User: What is the target, and where does the binder sit?

Expert: The target is a globin from Micromonospora. Its site is a mostly helical surface with a hydrophobic centre and charged edges, which an 83-residue minibinder covers with its first and third helices.

User: The target sequence is: MSVQEVVGQWLRLVVADAELSPYLIGVDLERLGAHLAAGLAAAVDGQPATDPWRGFGLSEEQHRRVVDYLAGVLWALDEPDDRIARARRAFAGEVGA

The starting binder is: MEREELERELRRLREALIRKLKRHIRKLLKMYPDSEEIRRFADNALRIAEYPEVPIVELIEIIKEIKELVRRIERRAARERAQ

Here is the predicted structure of the unmutated complex.
């Protein structure tokens, strides 16, 4: 799996989403993509990862949709289910306590 | 040009998800050939997947439902073995 390819496709899905794309206005997508790639690589290797989406002010439903797009890209590439689950957990955000 | 390339990429991704969805559906129908629940689910999922330009989020939701359905069936089977 190419982490860069996954993140590229992921960002294109978010850009194409009329509800989500306004959050990307003025955002350096190359820099965001690099942070997402680092987080995804860490997540699939079982390492701690930060979620760059956390600072964007997305609603809970919007954040869930962003993470669903990642899952969709990984499913389309036939990635193993455990790898996809790790990636989803890394970007799902943490609920309190 | 970039817009046209983006649209082609999204079509390829949609098509890949539809293929993945159909593979999962075929597997479910083979594993549970007598399940009316699974047959109804399969018919509905395939109907949705055949709409022109079906939204990718809809395909993702169907794949999530497939995985949840499998988990439910496996939990049920495990409980029955424990009795």
């Amino acid at each position: 799996m190419s982490v860069q390819e996954v993140v590229g496709q992921w960002l294109r899905l978010v850009v194409a989403d009329a509800e989500l794309s306004p959050y990307l206005i003025g955002v350096d997508l190359e820099r965001l993509g690099a942070h997402l790639a680092a987080g995804l690589a860490a997540a699939v290797d079982g390492q701690p990862a930060t979620d760059p989406w956390r600072g964007f002010g997305l609603s809970e439903e919007q954040h869930r949709r962003v993470v669903d797009y990642l899952a969709g890209v990984l499913w389309a590439l036939d990635e193993p289910d455990d790898r996809i689950a790790r990636a989803r957990r890394a970007f799902a955000g943490e609920v309190g306590a | 040009m970039e817009r046209e390339e983006l649209e082609r990429e999204l079509r390829r991704l949609r098509e890949a998800l539809i293929r993945k969805l159909k593979r999962h559906i075929r597997k479910l129908l083979k594993m549970y050939p007598d399940s009316e629940e699974i047959r109804r689910f399969a018919d509905n999922a395939l109907r949705i997947a055949e709409y022109p330009e079906v939204p990718i989020v809809e395909l993702i939701e169907i794949i999530k439902e497939i995985k949840e359905l499998v988990r439910r069936i496996e939990r049920r089977a495990a409980r029955e073995r424990a009795q």

How are changes judged?

Expert: Each is compared with the working design, the best so far. All structures and effects come from computed predictions, not measurements.

User: What does p.Leu10Val do in the binder's first helix?

Expert: It is predicted to be harmless, with no gain, so the starting design stays. Either side chain only grazes target Leu13 and Ala16. Binder Leu6 gains contact with target Ala16, while binder Lys20 and Ile56 lose their packing on target Trp75 and Leu13, respectively.

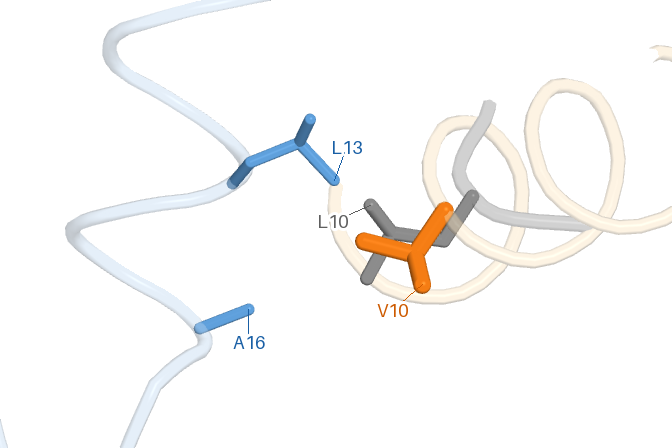
The p.Leu10Val change beside target Leu13 and Ala16, with the old side chain gray, the new one orange and target residues blue. Dashes in these pictures mark polar contacts in a single prediction; a bond that most other predictions lack is treated as absent in the text.

User: And p.Lys67Arg, in the third helix?

Expert: This design ranks worse. Like lysine, arginine lies against target Trp75 and forms a salt bridge with Asp81. Elsewhere, binder Val57 loses contact with target Tyr69, which may account for the decline.

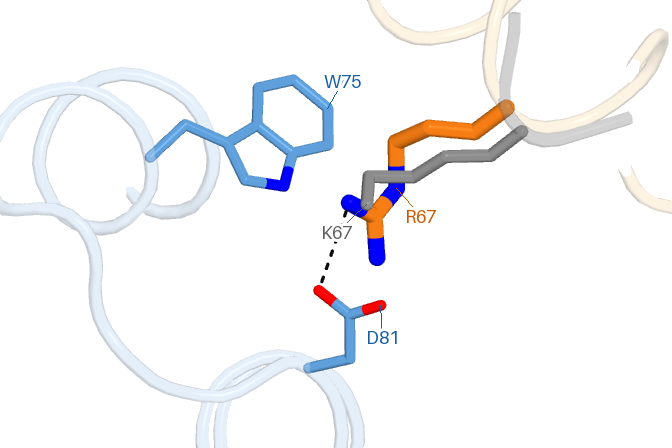
The p.Lys67Arg change with target Trp75 and Asp81.

User: What about p.Leu6Met, early in the first helix?

Expert: It ranks about the same and is not kept. Leucine rests against target Arg12, whereas methionine just brushes Val15 and Ala16, suggesting that the original contact matters little.

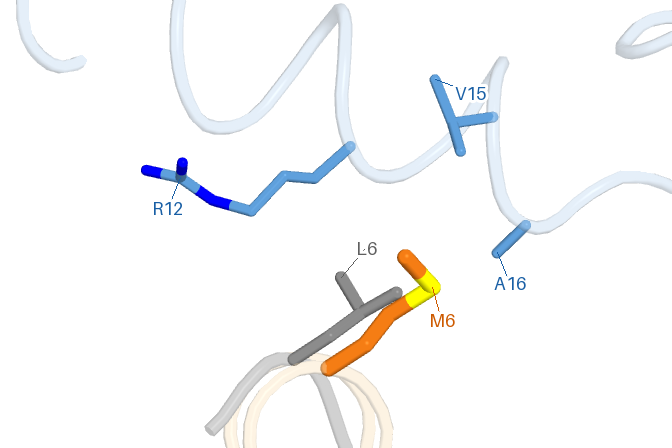
Target Arg12, Val15 and Ala16 around p.Leu6Met.

User: How does p.Ile60Val fare in the third helix?

Expert: It is predicted to be harmless, though it is not adopted. Isoleucine touches target Asp68, Tyr69, Gly72 and Trp75; the shorter valine reaches only Asp68 and Trp75. Binder Ile56 and Lys64 also lose packing against target Leu13 and Asp68, respectively, at no evident cost.

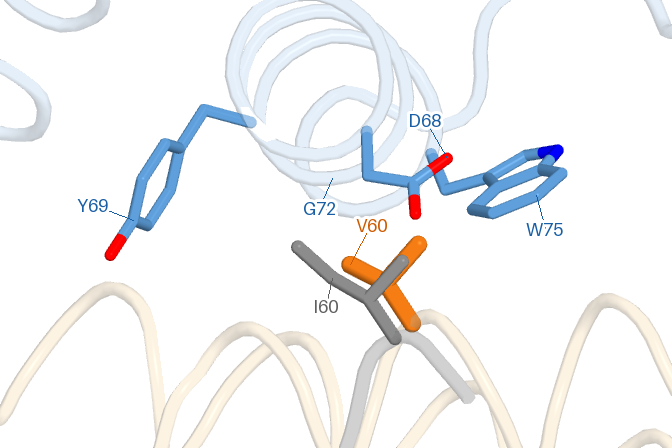
The p.Ile60Val change with target Asp68, Tyr69, Gly72 and Trp75.

User: What happens with p.Lys20Asp, in the first helix?

Expert: The design ranks far worse. Lysine lies along target Trp75 and pairs with Asp78; with aspartate, the binder cannot be placed reliably. A short acidic side chain probably gives up the packing and turns attraction into repulsion.

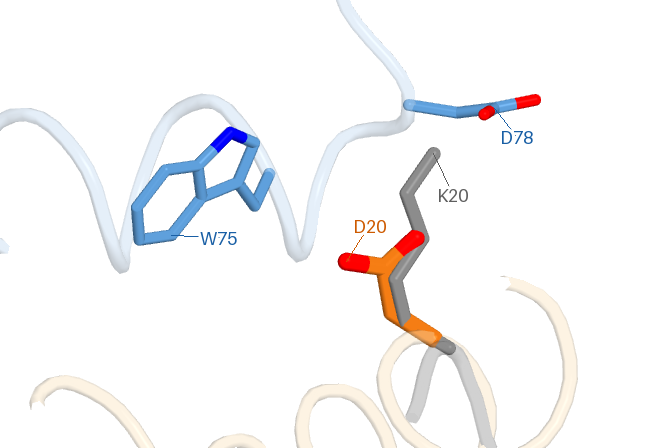
Target Trp75 and Asp78 beside p.Lys20Asp.

User: And p.Leu6Gln?

Expert: The ranking hardly moves, and leucine stays. Glutamine gives up target Arg12 without finding a lasting partner, and binder Ile56 loses target Leu13. With methionine also tolerated, position 6 looks peripheral.

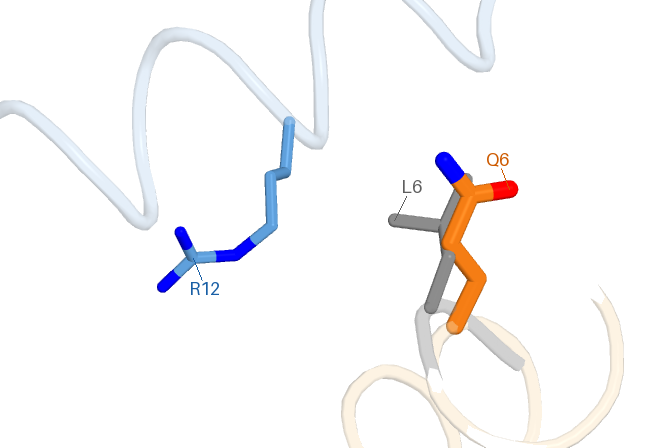
The p.Leu6Gln change near target Arg12.

User: What does p.Ile60Met do?

Expert: It is predicted to be very harmful. Isoleucine's fit against the target helix around Gly72 gives way to an uncertain binding mode. The longer, more flexible methionine may not suit so close an approach.

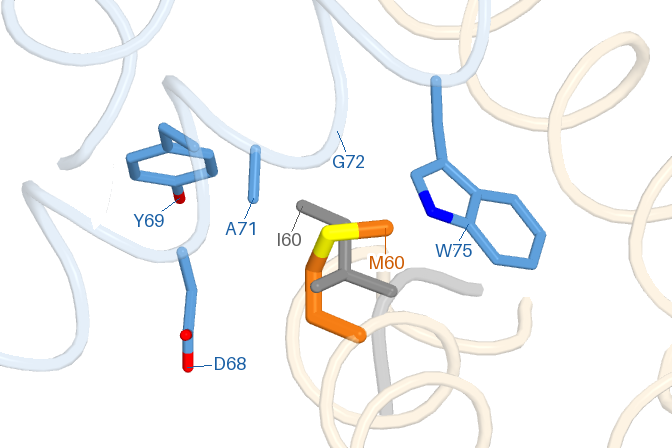
Target Asp68, Tyr69, Gly72 and Trp75 around p.Ile60Met.

User: And p.Ile60Leu?

Expert: This also ranks far worse, with no dependable placement on that target helix. Leucine matches isoleucine in size but branches farther from the backbone. Since valine is tolerated, the position seems to need branching at the beta carbon.

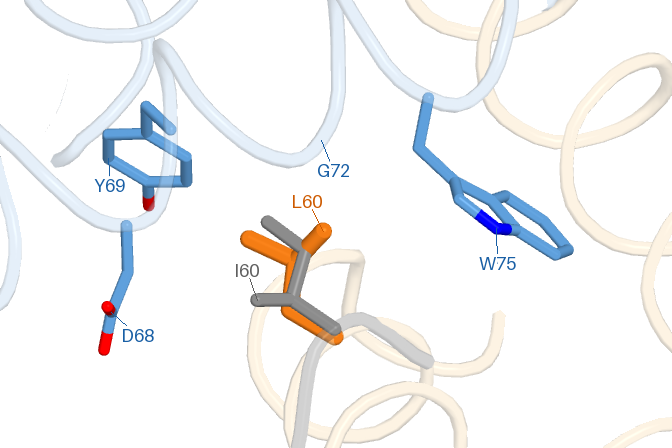
The p.Ile60Leu change facing target Asp68, Tyr69, Gly72 and Trp75.

User: What about p.Ile56Trp, in the third helix?

Expert: It ranks much worse. Isoleucine meets target Leu13, while tryptophan leaves the complex poorly defined. Other designs lose that contact harmlessly, so the bulky ring is the likelier problem.

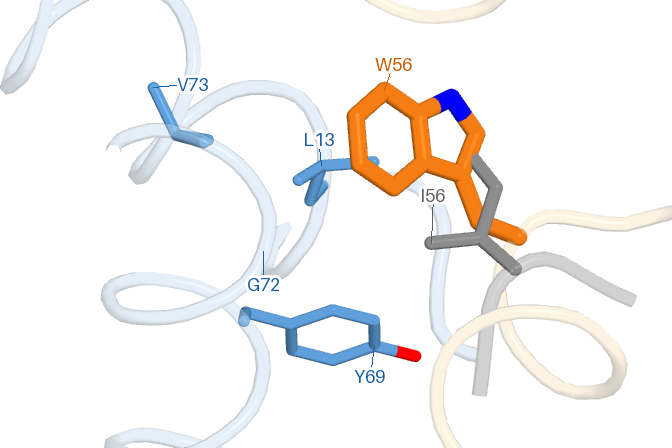
Target Leu13, Tyr69, Gly72 and Val73 around p.Ile56Trp.

User: How does p.Ile63Val do, farther along that helix?

Expert: The change is predicted to be strongly harmful. Isoleucine sits against target Trp75, and with valine no convincing arrangement emerges. Removing a single carbon may loosen the packing against that ring or within the binder.

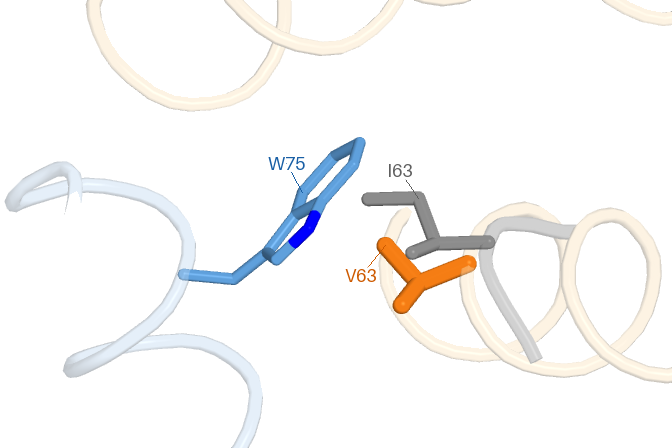
The p.Ile63Val change beside target Trp75.

User: Back in the first helix, what about p.Leu17Arg?

Expert: It ranks far worse. Leucine covers target Gly72 and Ala76, whereas arginine leaves the binder's position in doubt. That patch of small residues probably cannot accommodate a long side chain with a buried charge.

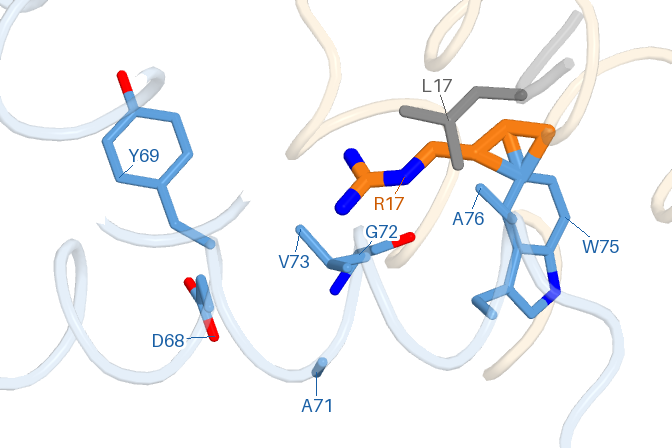
Target Gly72, Trp75, Ala76 and their neighbours around p.Leu17Arg.

User: And p.Leu13Glu, a helical turn earlier?

Expert: This is predicted to be very harmful. Binder Leu13 nestles against the target's own Leu13 and Val73, and glutamate yields no reliable complex. Stripping water from a carboxylate to place it among hydrocarbons is likely too costly.

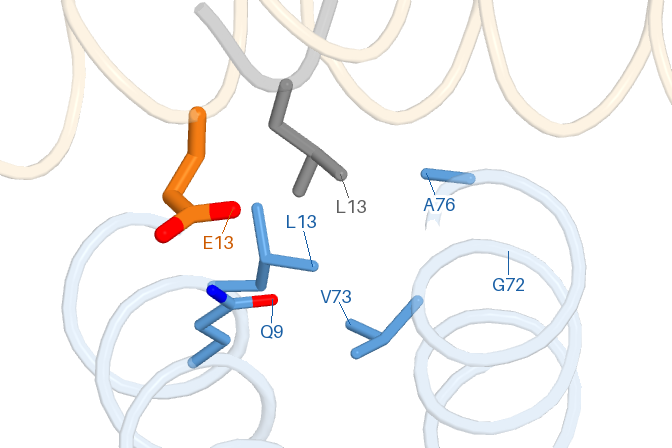
The p.Leu13Glu change with target Gln9, Leu13 and Val73.

User: What does p.Leu13Gln do?

Expert: It too ranks far worse. Glutamine touches target Gln9 and Leu13 but misses Val73. Binder Leu10 gains target Ala16, and binder Lys64 loses target Trp75. As a neutral amide also fares badly, the position appears to need a hydrophobic side chain.

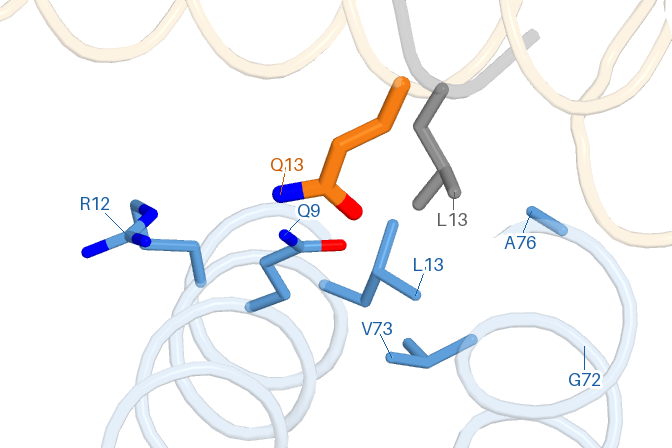
Target Gln9, Leu13 and Val73 around p.Leu13Gln.

User: And p.Leu17Asn?

Expert: The design ranks much worse. Without leucine over target Gly72 and Ala76, the prediction settles on no clear placement. Asparagine is probably too short and polar for this patch.

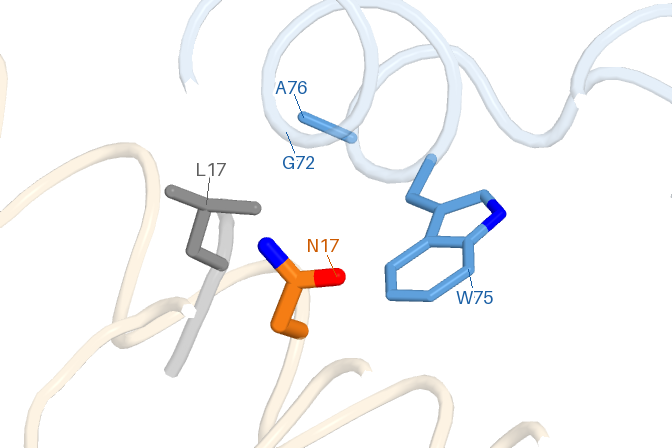
The p.Leu17Asn change with target Gly72, Trp75 and Ala76.

User: What about p.His24Lys, later in the first helix?

Expert: It is predicted to be helpful and enters the working design. Histidine has no consistent target contact, while lysine just reaches target Asp81. Binder Lys67 meanwhile loses target Trp75 and its salt bridge to Asp81. A positive charge near this acidic edge may help, though the new contact is faint.

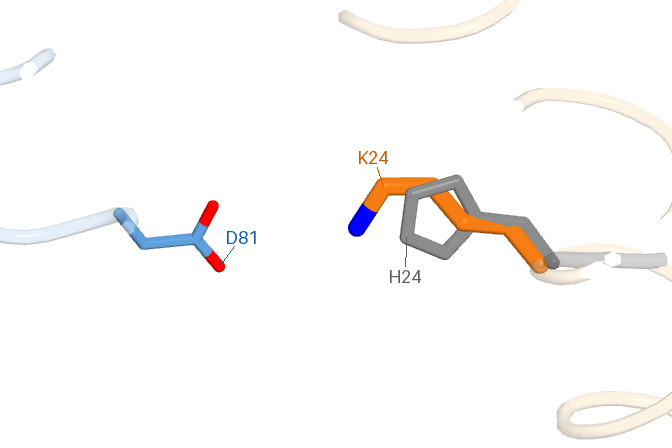
Target Asp81 near p.His24Lys.

User: How does p.Met1Gln fare on that background?

Expert: It ranks worse and is dropped. Neither residue, in the loop at the binder's start, holds a contact with the target, so the contacts do not explain the result.

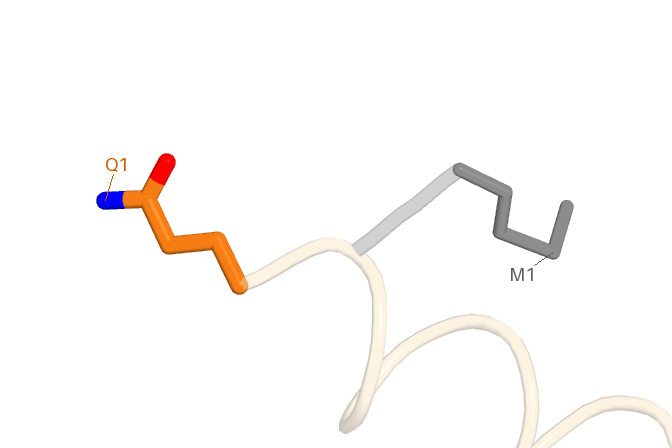
The p.Met1Gln change, with the old binder laid onto the new pose and no target residue near enough to draw.

User: And p.Val57Ile, in the third helix?

Expert: This ranks better and is carried forward with Lys24. Both side chains lean on target Arg65 and Tyr69, so isoleucine's extra carbon plausibly fills the same space more snugly.

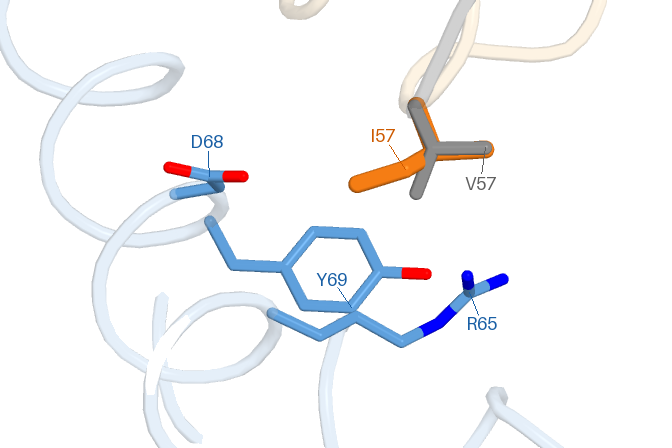
Target Arg65, Asp68 and Tyr69 around p.Val57Ile.

User: What does p.Lys67Glu do?

Expert: It is predicted to be helpful and is kept. In the working design with Ile57, lysine again touches target Trp75 and pairs with Asp81. Glutamate trades these for a salt bridge with target Arg88. With binder Lys24 available near target Asp81, an acid here may complement the edge better, although this change is not tested without Lys24.

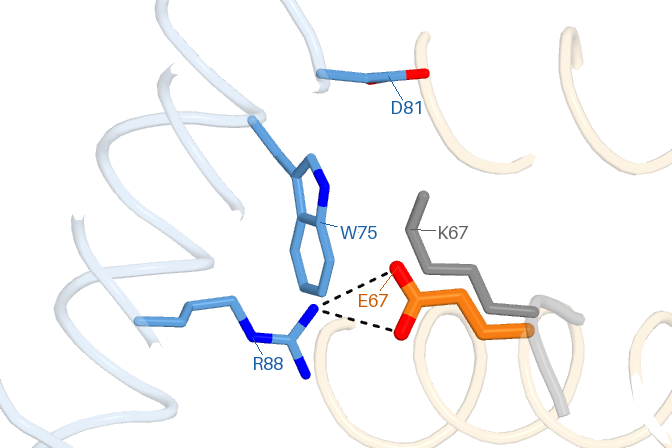
The p.Lys67Glu change with target Trp75, Asp81 and Arg88.

User: And p.Leu17Met?

Expert: It ranks far worse, so leucine stays. Leucine now contacts target Gly72, Trp75 and Ala16's counterpart on that helix, Ala76, and methionine loses Trp75. Together with the arginine and asparagine results, this suggests that leucine's shape matters as well as its hydrophobicity.

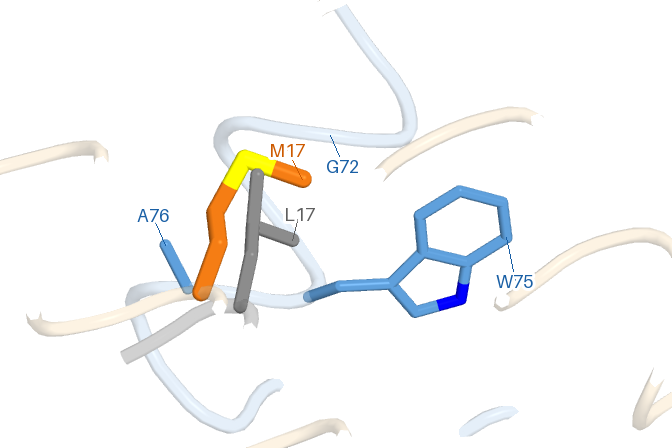
Target Gly72, Trp75 and Ala76 around p.Leu17Met.

User: Which design is best overall?

Expert: The one combining p.His24Lys, p.Val57Ile and p.Lys67Glu. It ranks far better than the start, and its interface is predicted with confidence.

Its sequence is: MEREELERELRRLREALIRKLKRKIRKLLKMYPDSEEIRRFADNALRIAEYPEVPIIELIEIIKEIEELVRRIERRAARERAQ

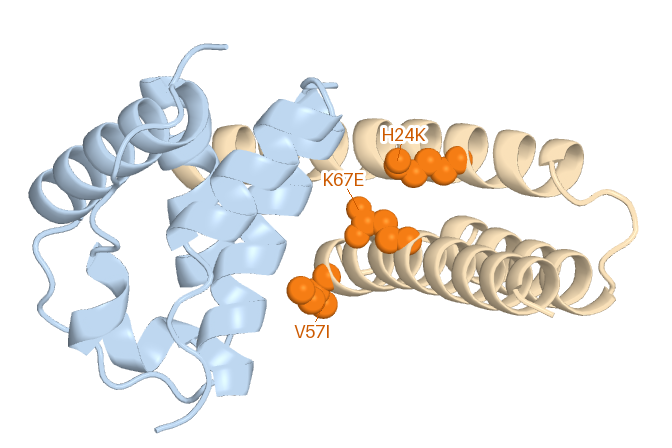
The whole final complex, with the target pale blue, the binder pale orange and side chains that differ from the start as orange spheres.

User: What does this target want from a binder?

Expert: The predictions favor a closely fitted aliphatic core over target Leu13, Tyr69, Gly72, Trp75 and Ala76. On the binder, that means leucine at 13 and 17, isoleucine at 56, 57 and 63, and beta-branched isoleucine or valine at 60.

Around the core, they favor complementary charges: binder Glu9 with target Arg12, binder Lys20 and Arg23 with target Asp78, binder Lys24 near target Asp81, and binder Glu67 with target Arg88. The roles of Glu9 and Arg23 rest on modelled contacts alone. Binder positions 6 and 10 tolerate the substitutions tried.

The predictions argue against polar residues at binder positions 13 and 17, aspartate at 20, tryptophan at 56 and arginine at 67. Even conservative core swaps can be costly, including methionine at 17 or 60, leucine at 60 and valine at 63.